A binder at this site must cover exposed hydrophobic side chains on a helix and neighboring strands while accommodating the charged groups around them. Burying nonpolar surface is generally favorable, but burying a charge without a partner is costly. The target is an Xcc1710-like domain-containing protein from Pseudomonadota, and the binder is a nanobody, numbered sequentially along its chain. All structures and binding outcomes described here are computed, and none has been measured.

Target sequence: MKLTLETSAANLISAWEPDAIRVGKNWLRGHLILSSQHIIRDWAVTAPEALQAHDLKPAIDLGPKIILLGTGNRMVLPDINLMTELASQGIGLEIMDTPAACRTYNVLIHEYRDVVAALFIG

Starting nanobody: QVQLVESGGGLVQAEGSLRLSCLVSGDTSGIIIMGWYRQAPGKQREFVARIILRYIIDYADSVRGRFTISKDNSKKTLYLQMGSLQPEDTAVYYCRLRSFGEYWGQGTQVTVSS

The two are predicted to dock like this:
């Protein structure tokens, strides 16, 4: 297989801890949305259980085919209607704890650029 | 450790069909991507189809509408149903799995005669 490697221009998560992730050389705190070309800081959400589709509008507006939702340091299921609402817009929502989302994001962004991570951090 | 074994390749006439199978053995936890790639003689290996995470499916434009990827978790098997085959589909087809590591099968030859 031949993959086009574009890591020099893409945001990659180089490290993660319970209260922070590192993108490039910068440690970032607080909930955030991340794509290959954009970082949206200070994502104004409180808890994954309470997440609504409108909270994901900044991620949706980046035009992804996949949103990875990292629910923090443990797996939490949001409202069941959230997956259906995103699917109606042609977007697959994948839910996991934030460490798994970071690892999954890096694998996908290396090979597939239509992924956005929406991460609860801390 | 993960091992991948492809089967189902062979010789088929144009407009024919084949189904490829990829048996997955070993630790399948943490799978992110399962997919099919192919390599024609003298060409670079290219993407054909993949399943991302549980059910997100992506196809190369050249096979969209003709090929169908699927999996059967109980049999630990990834499938590629190939329809409307053309001579340009002739290649060695490889199964690929990506988790923490990256794993490839040995390949199975598909030859489409006109």
């Amino acid at each position: 297989m031949k993959l086009t490697l574009e890591t020099s221009a893409a945001n990659l998560i180089s490290a993660w801890e319970p209260d922070a992730i590192r993108v490039g050389k910068n440690w970032l705190r607080g909930h955030l949305i991340l794509s290959s070309q954009h970082i949206i800081r200070d994502w104004a959400v409180t808890a994954p259980e309470a997440l609504q589709a409108h909270d994901l509008k900044p991620a949706i507006d980046l035009g992804p085919k996949i949103i990875l939702l990292g629910t923090g340091n443990r797996m939490v299921l949001p409202d069941i209607n959230l997956m259906t609402e995103l699917a109606s817009q042609g977007i697959g929502l994948e839910i996991m704890d934030t460490p798994a989302a970071c690892r999954t994001y890096n694998v996908l962004i290396h090979e597939y650029r239509d992924v956005v991570a929406a991460l609860f951090i801390g | 450790q993960v091992q991948l074994v492809e089967s189902g390749g062979g010789l088929v006439q144009a407009e024919g069909s084949l189904r490829l199978s990829c048996l997955v053995s070993g630790d399948t936890s943490g799978i992110i991507i399962m997919g099919w790639y192919r390599q024609a003689p003298g060409k670079q290996r290219e993407f054909v189809a993949r399943i991302i995470l549980r059910y997100i499916i992506d196809y190369a434009d050249s096979v969209r509408g003709r090929f169908t990827i699927s999996k059967d978790n109980s049999k630990k098997t990834l499938y590629l149903q190939m329809g409307s085959l053309q001579p340009e589909d002739t290649a060695v087809y490889y199964c690929r799995l990506r988790s923490f590591g990256e794993y490839w099968g040995q390949g199975t030859q598909v030859t489409v005669s006109s």

Initially, binder I32 and I33 in CDR1 lie against the target helix bearing T104, V107 and L108. In CDR2, I52 reaches target I66, L108 and Y112, while R54 forms a salt bridge with target E94. Binder R96 and R98 in CDR3 pair with target E111. Each variant is built from and compared with the best design so far, called the working design.

## Variant 1: I32V/F100Y

With I32V/F100Y, predicted binding is essentially unchanged. Binder V32 retains the contacts with target T104, V107 and L108 despite being smaller. In CDR3, F100 only grazes target R103, whereas Y100 rests against it and forms a hydrogen bond. The added contact brings no net gain, and neither substitution is kept.

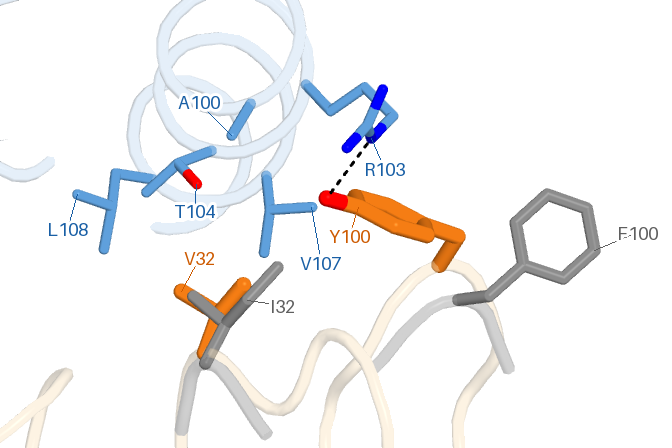
I32V/F100Y near target R103, T104, V107 and L108, with old side chains gray, new ones orange and target residues blue. Each close-up shows one of several predicted models, with close polar atoms joined by dashes; the discussion ignores those that don't recur across predictions.

## Variant 2: L53I

L53I leaves predicted affinity about the same. This CDR2 residue still touches target E94 but loses T104, suggesting that the latter contact is dispensable here. The working design retains leucine.

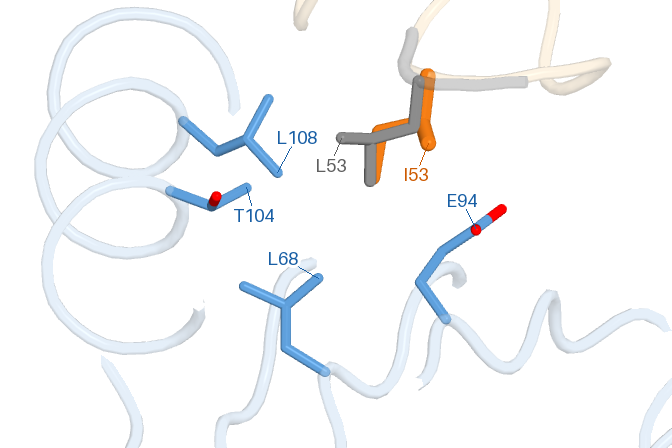
L53I with target L68, E94, T104 and L108.

## Variant 3: I56V/F100Y

I56V/F100Y is expected to enhance affinity, and both substitutions are carried forward. Binder V56 stays against target I66 but withdraws from G92 and E94, while Y100 settles against target R103. A shorter side chain may ease crowding beside the strands, and an aromatic ring suits arginine's flat, charged group. Neither substitution is tested alone, so the credit cannot be assigned.

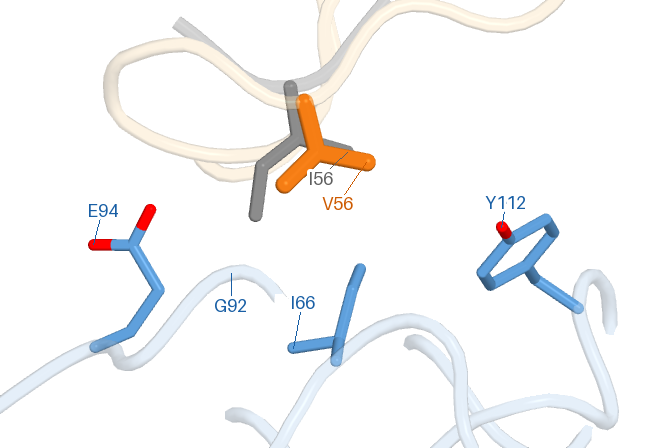
I56V with target I66, G92, E94 and Y112.

## Variant 4: R96G/Y100M

R96G/Y100M is computed to be roughly neutral and is not adopted. Binder M100 preserves contact with target R103. G96 gives up the salt bridge to target E111, but binder Y37 now hydrogen-bonds to that glutamate and R50 lies against it, which may compensate.

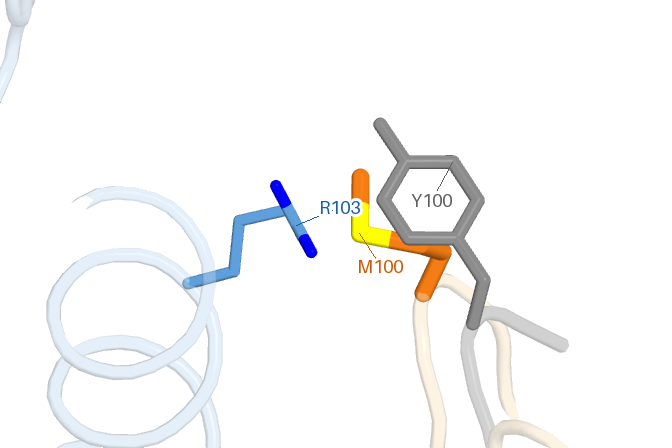
Y100M beside target R103.

## Variant 5: Y55S

The modelled interface improves with Y55S, which joins the working design. Binder Y55 in CDR2 hydrogen-bonds to the backbone of target L93. Serine instead nestles against target I66 and G92 and hydrogen-bonds to E94 through both backbone and side chain. Its small size probably lets the loop approach the strand closely. Elsewhere, binder Y100 gains a hydrogen bond to target R103.

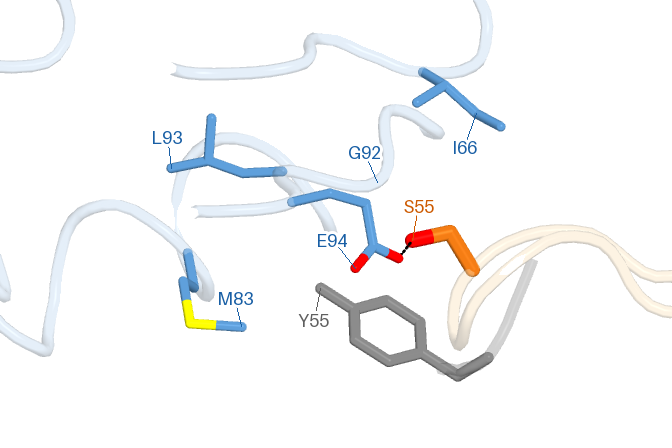
Y55S with target I66, M83, G92, L93 and E94.

## Variant 6: L53H/Y100V

L53H/Y100V is predicted to diminish binding sharply and is discarded. No reliable bound arrangement emerges, so the new contacts are unknown. Histidine puts a polar ring where binder L53 meets target E94 and T104, and valine lacks the reach and hydroxyl with which Y100 engages target R103. Either could contribute.

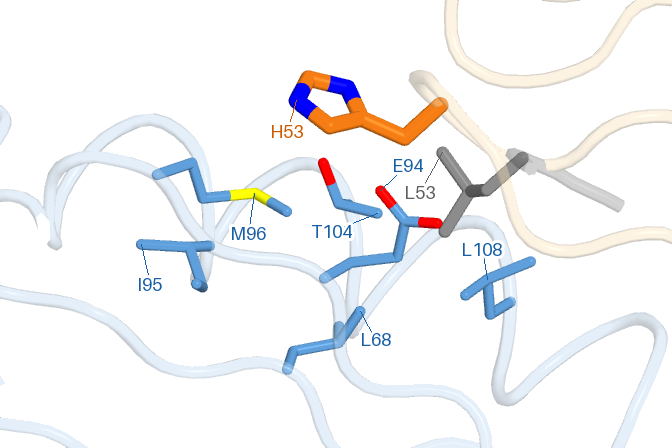
L53H with target L68, E94, I95, M96, T104 and L108.

## Variant 7: I52P/Y100V

Predicted binding is greatly reduced by I52P/Y100V, and the working design stands. Again the complex cannot be modelled with confidence. Proline may distort CDR2 while removing the isoleucine that spans target I66, L108 and Y112. Because Y100V also appears in variant 6, it could underlie both losses.

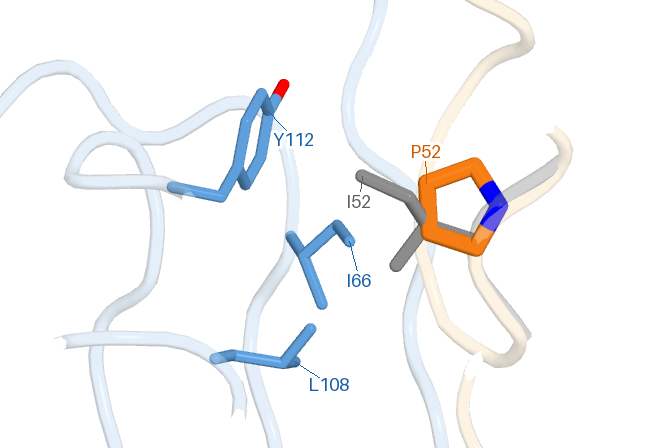
I52P laid onto the earlier design's pose, with target I66, L108 and Y112.

## Variant 8: S99L/Y100N

S99L/Y100N is computed to be unfavorable and is dropped. Binder S99 brushes target V107 and Y100 engages R103, but neither replacement holds a stable contact. Asparagine can hydrogen-bond, yet may be too short to lie along the arginine as tyrosine and methionine do.

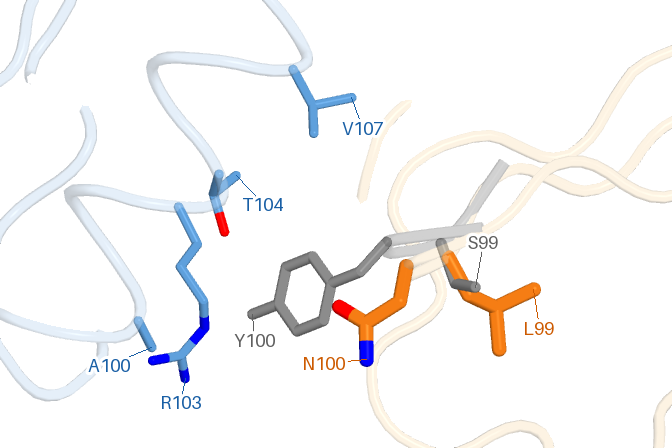
S99L/Y100N with target A100, R103, T104 and V107.

## Variant 9: I32N/S55W

With I32N/S55W, the modelled interface deteriorates severely, and neither is retained. Binder N32 keeps target V107 but loses T104 and L108, consistent with a polar amide suiting this largely nonpolar patch poorly. W55 touches target M83 in place of serine's strand contacts. Binder R54 loses its backbone hydrogen bond to E94, R98 leaves V107, and L53 gains contact with L108, suggesting a broader shift.

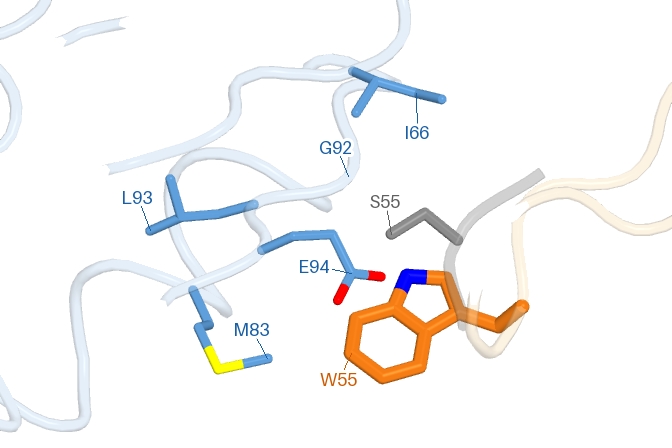
S55W with target I66, M83, G92, L93 and E94.

## Variant 10: L53I/S55T

L53I/S55T is expected to reduce affinity and is set aside. Binder I53 again loses target T104. T55 only skims target G92 and E94, without serine's hydrogen bonds, and R54 loses its backbone bond to E94. Since L53I alone is neutral in an earlier background, threonine's extra methyl group is the likelier cause, perhaps holding the loop off the strand.

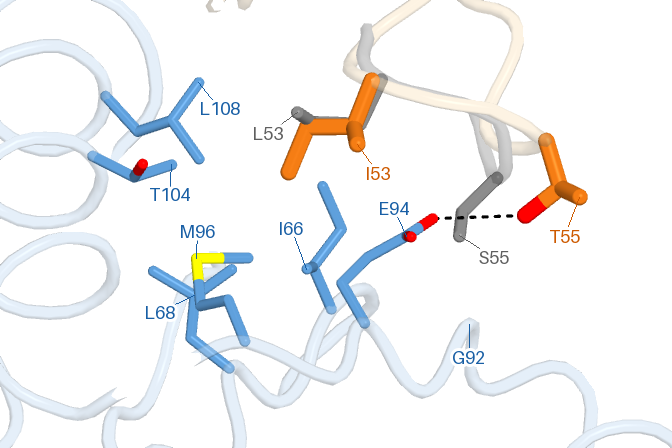
L53I/S55T with target I66, G92, E94 and T104 among the surrounding residues.

## Variant 11: R50H/R96I

R50H/R96I is computed to be strongly unfavorable and is rejected. Binder R96 loses its salt bridge to target E111, and R50 its light contact with E111 and Y112. Neither replacement engages the target. Loss of R96 is tolerated in variant 4, where R50 remains, so removing both arginines may leave the glutamate poorly compensated.

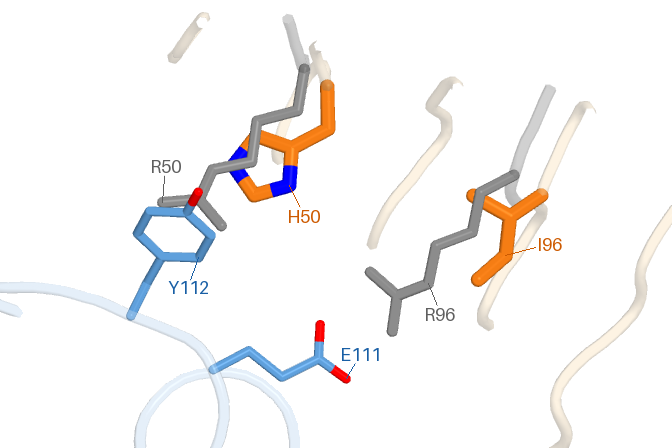
R50H/R96I with target E111 and Y112.

## Variant 12: I31T

Predicted binding is practically unchanged by I31T, which is not kept. Neither residue at this CDR1 position makes lasting contact with the target. Binder R50 gains a salt bridge to target E111, without evident benefit.

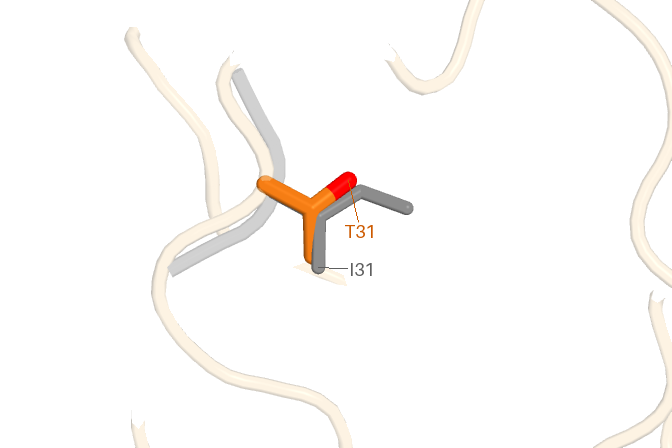
I31T, with no target residue close enough to be drawn.

## Variant 13: G30N/M34L

G30N/M34L is predicted to boost binding, and both enter the working design. Neither CDR1 position holds a contact with the target before or after, so contacts do not explain the gain. An effect on the loop carrying binder I32 and I33 is possible.

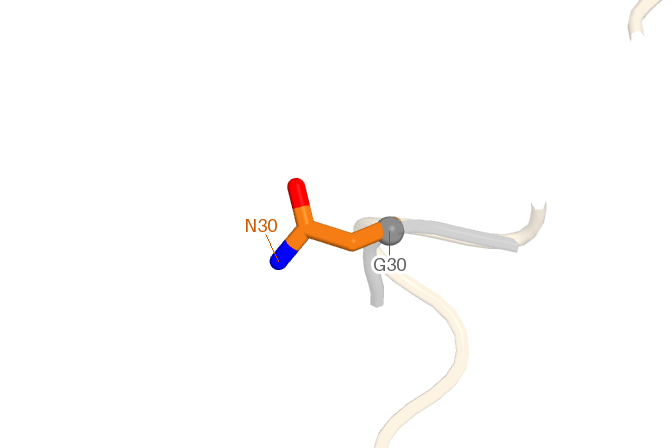
G30N, with no target residue near enough to show.

## Variant 14: R50V/R54P

R50V/R54P is expected to reduce affinity drastically and goes no further. No dependable complex is obtained. The substitutions remove the arginines that pair with target E111 and E94, respectively. Proline also lacks a backbone NH and may disrupt the loop's hydrogen bonding to E94. Their separate costs are unresolved.

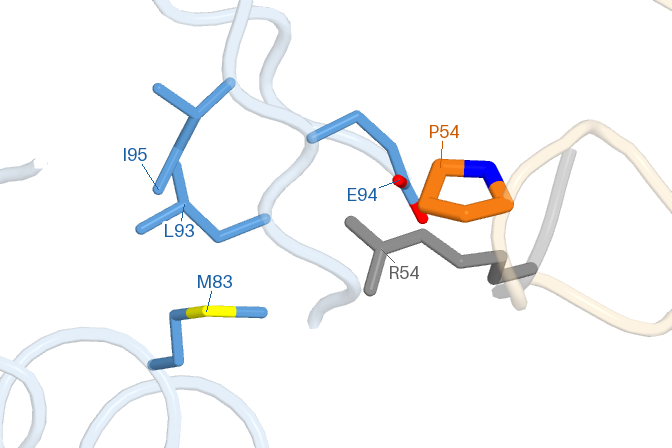
R54P with target M83, L93, E94 and I95.

## Variant 15: G101S/E102D

Predicted binding is improved by G101S/E102D, and the pair is carried forward. Neither CDR3 position has a persistent target contact in either design, and binder Y100 even loses its hydrogen bond to target R103. The contacts offer no explanation, although replacing glycine might stiffen the loop.

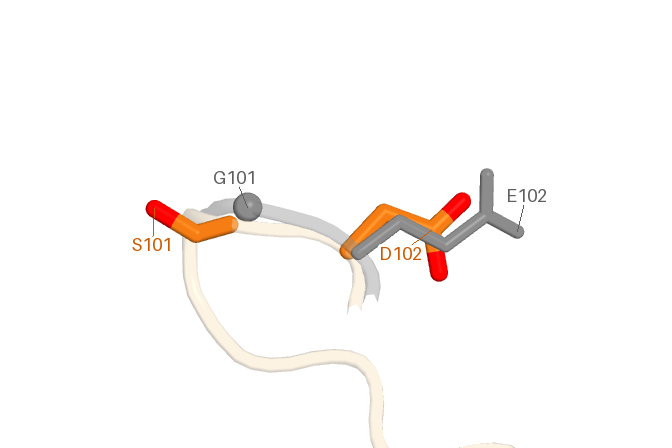
G101S/E102D, with no target residue within drawing distance.

## Variant 16: S55Y/D102E

The modelled interface deteriorates with S55Y/D102E, so neither reversion is adopted. Binder Y55 touches target G92 and regains its bond to the L93 backbone, but forfeits the I66 contact and the hydrogen bonds to E94. Binder position 102 remains out of contact. The result agrees with the preference for serine in variant 5, though D102E may contribute.

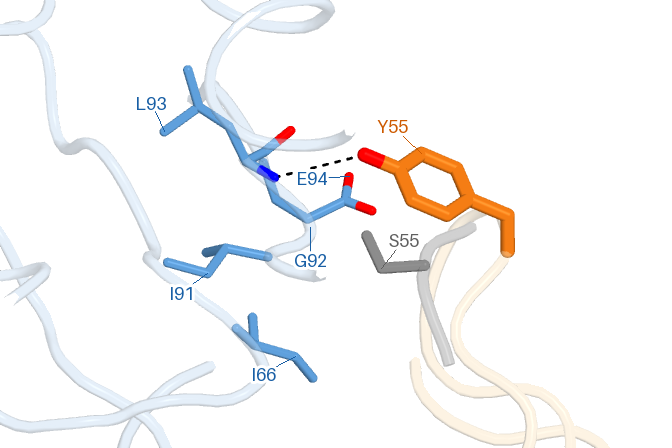
S55Y with target I66, I91, G92, L93 and E94.

## Variant 17: V56M/D58I

V56M/D58I is predicted to diminish binding substantially and is not retained. Binder M56 reaches target K65 as well as I66, I58 presses against Y112 where aspartate only brushes it, and R54 gains a hydrogen bond to the L93 backbone. However, binder S55 loses its G92 contact and backbone bond to E94. The added nonpolar bulk may displace CDR2 from its close fit.

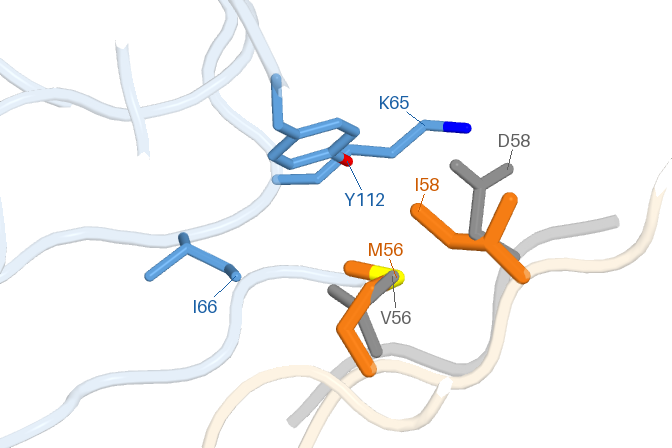
V56M/D58I with target K65, I66 and Y112.

## The resulting design

The best design overall is variant 15, which carries G30N/M34L/Y55S/I56V/F100Y/G101S/E102D. Its interface is modelled confidently, and its predicted binding is far better than that of the starting nanobody.

Final nanobody: QVQLVESGGGLVQAEGSLRLSCLVSGDTSNIIILGWYRQAPGKQREFVARIILRSVIDYADSVRGRFTISKDNSKKTLYLQMGSLQPEDTAVYYCRLRSYSDYWGQGTQVTVSS

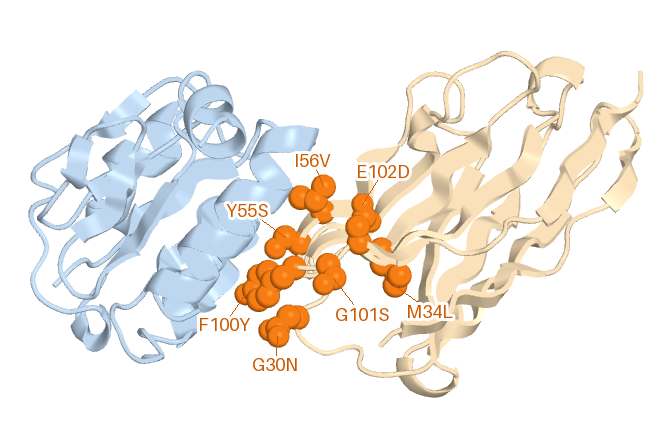
The final complex, with the target pale blue, the binder pale orange and side chains that differ from the start as orange spheres.

## What the predictions favor

The predictions favor aliphatic side chains at binder positions 32, 33, 52 and 53, covering target I66, T104, V107, L108 and Y112. Beside the strands, they favor a compact CDR2, with serine at 55 hydrogen-bonding to target E94 and valine at 56 against I66. Arginines answer the acidic residues: binder R54 pairs with E94, and R50 and R96 with E111, although R96 appears replaceable when R50 remains. Binder position 100 suits a side chain long enough to lie along target R103, such as tyrosine or methionine.

Tyrosine at 55 is disfavored relative to serine. Other warnings come from paired substitutions and are less certain: threonine or tryptophan at 55, added nonpolar bulk at 56 and 58, proline at 52 or 54, polar residues at 32 or 53, short side chains at 100, and loss of R50. Extra contacts alone do not ensure better predicted binding, particularly when they come at the expense of CDR2's hydrogen bonds to target E94.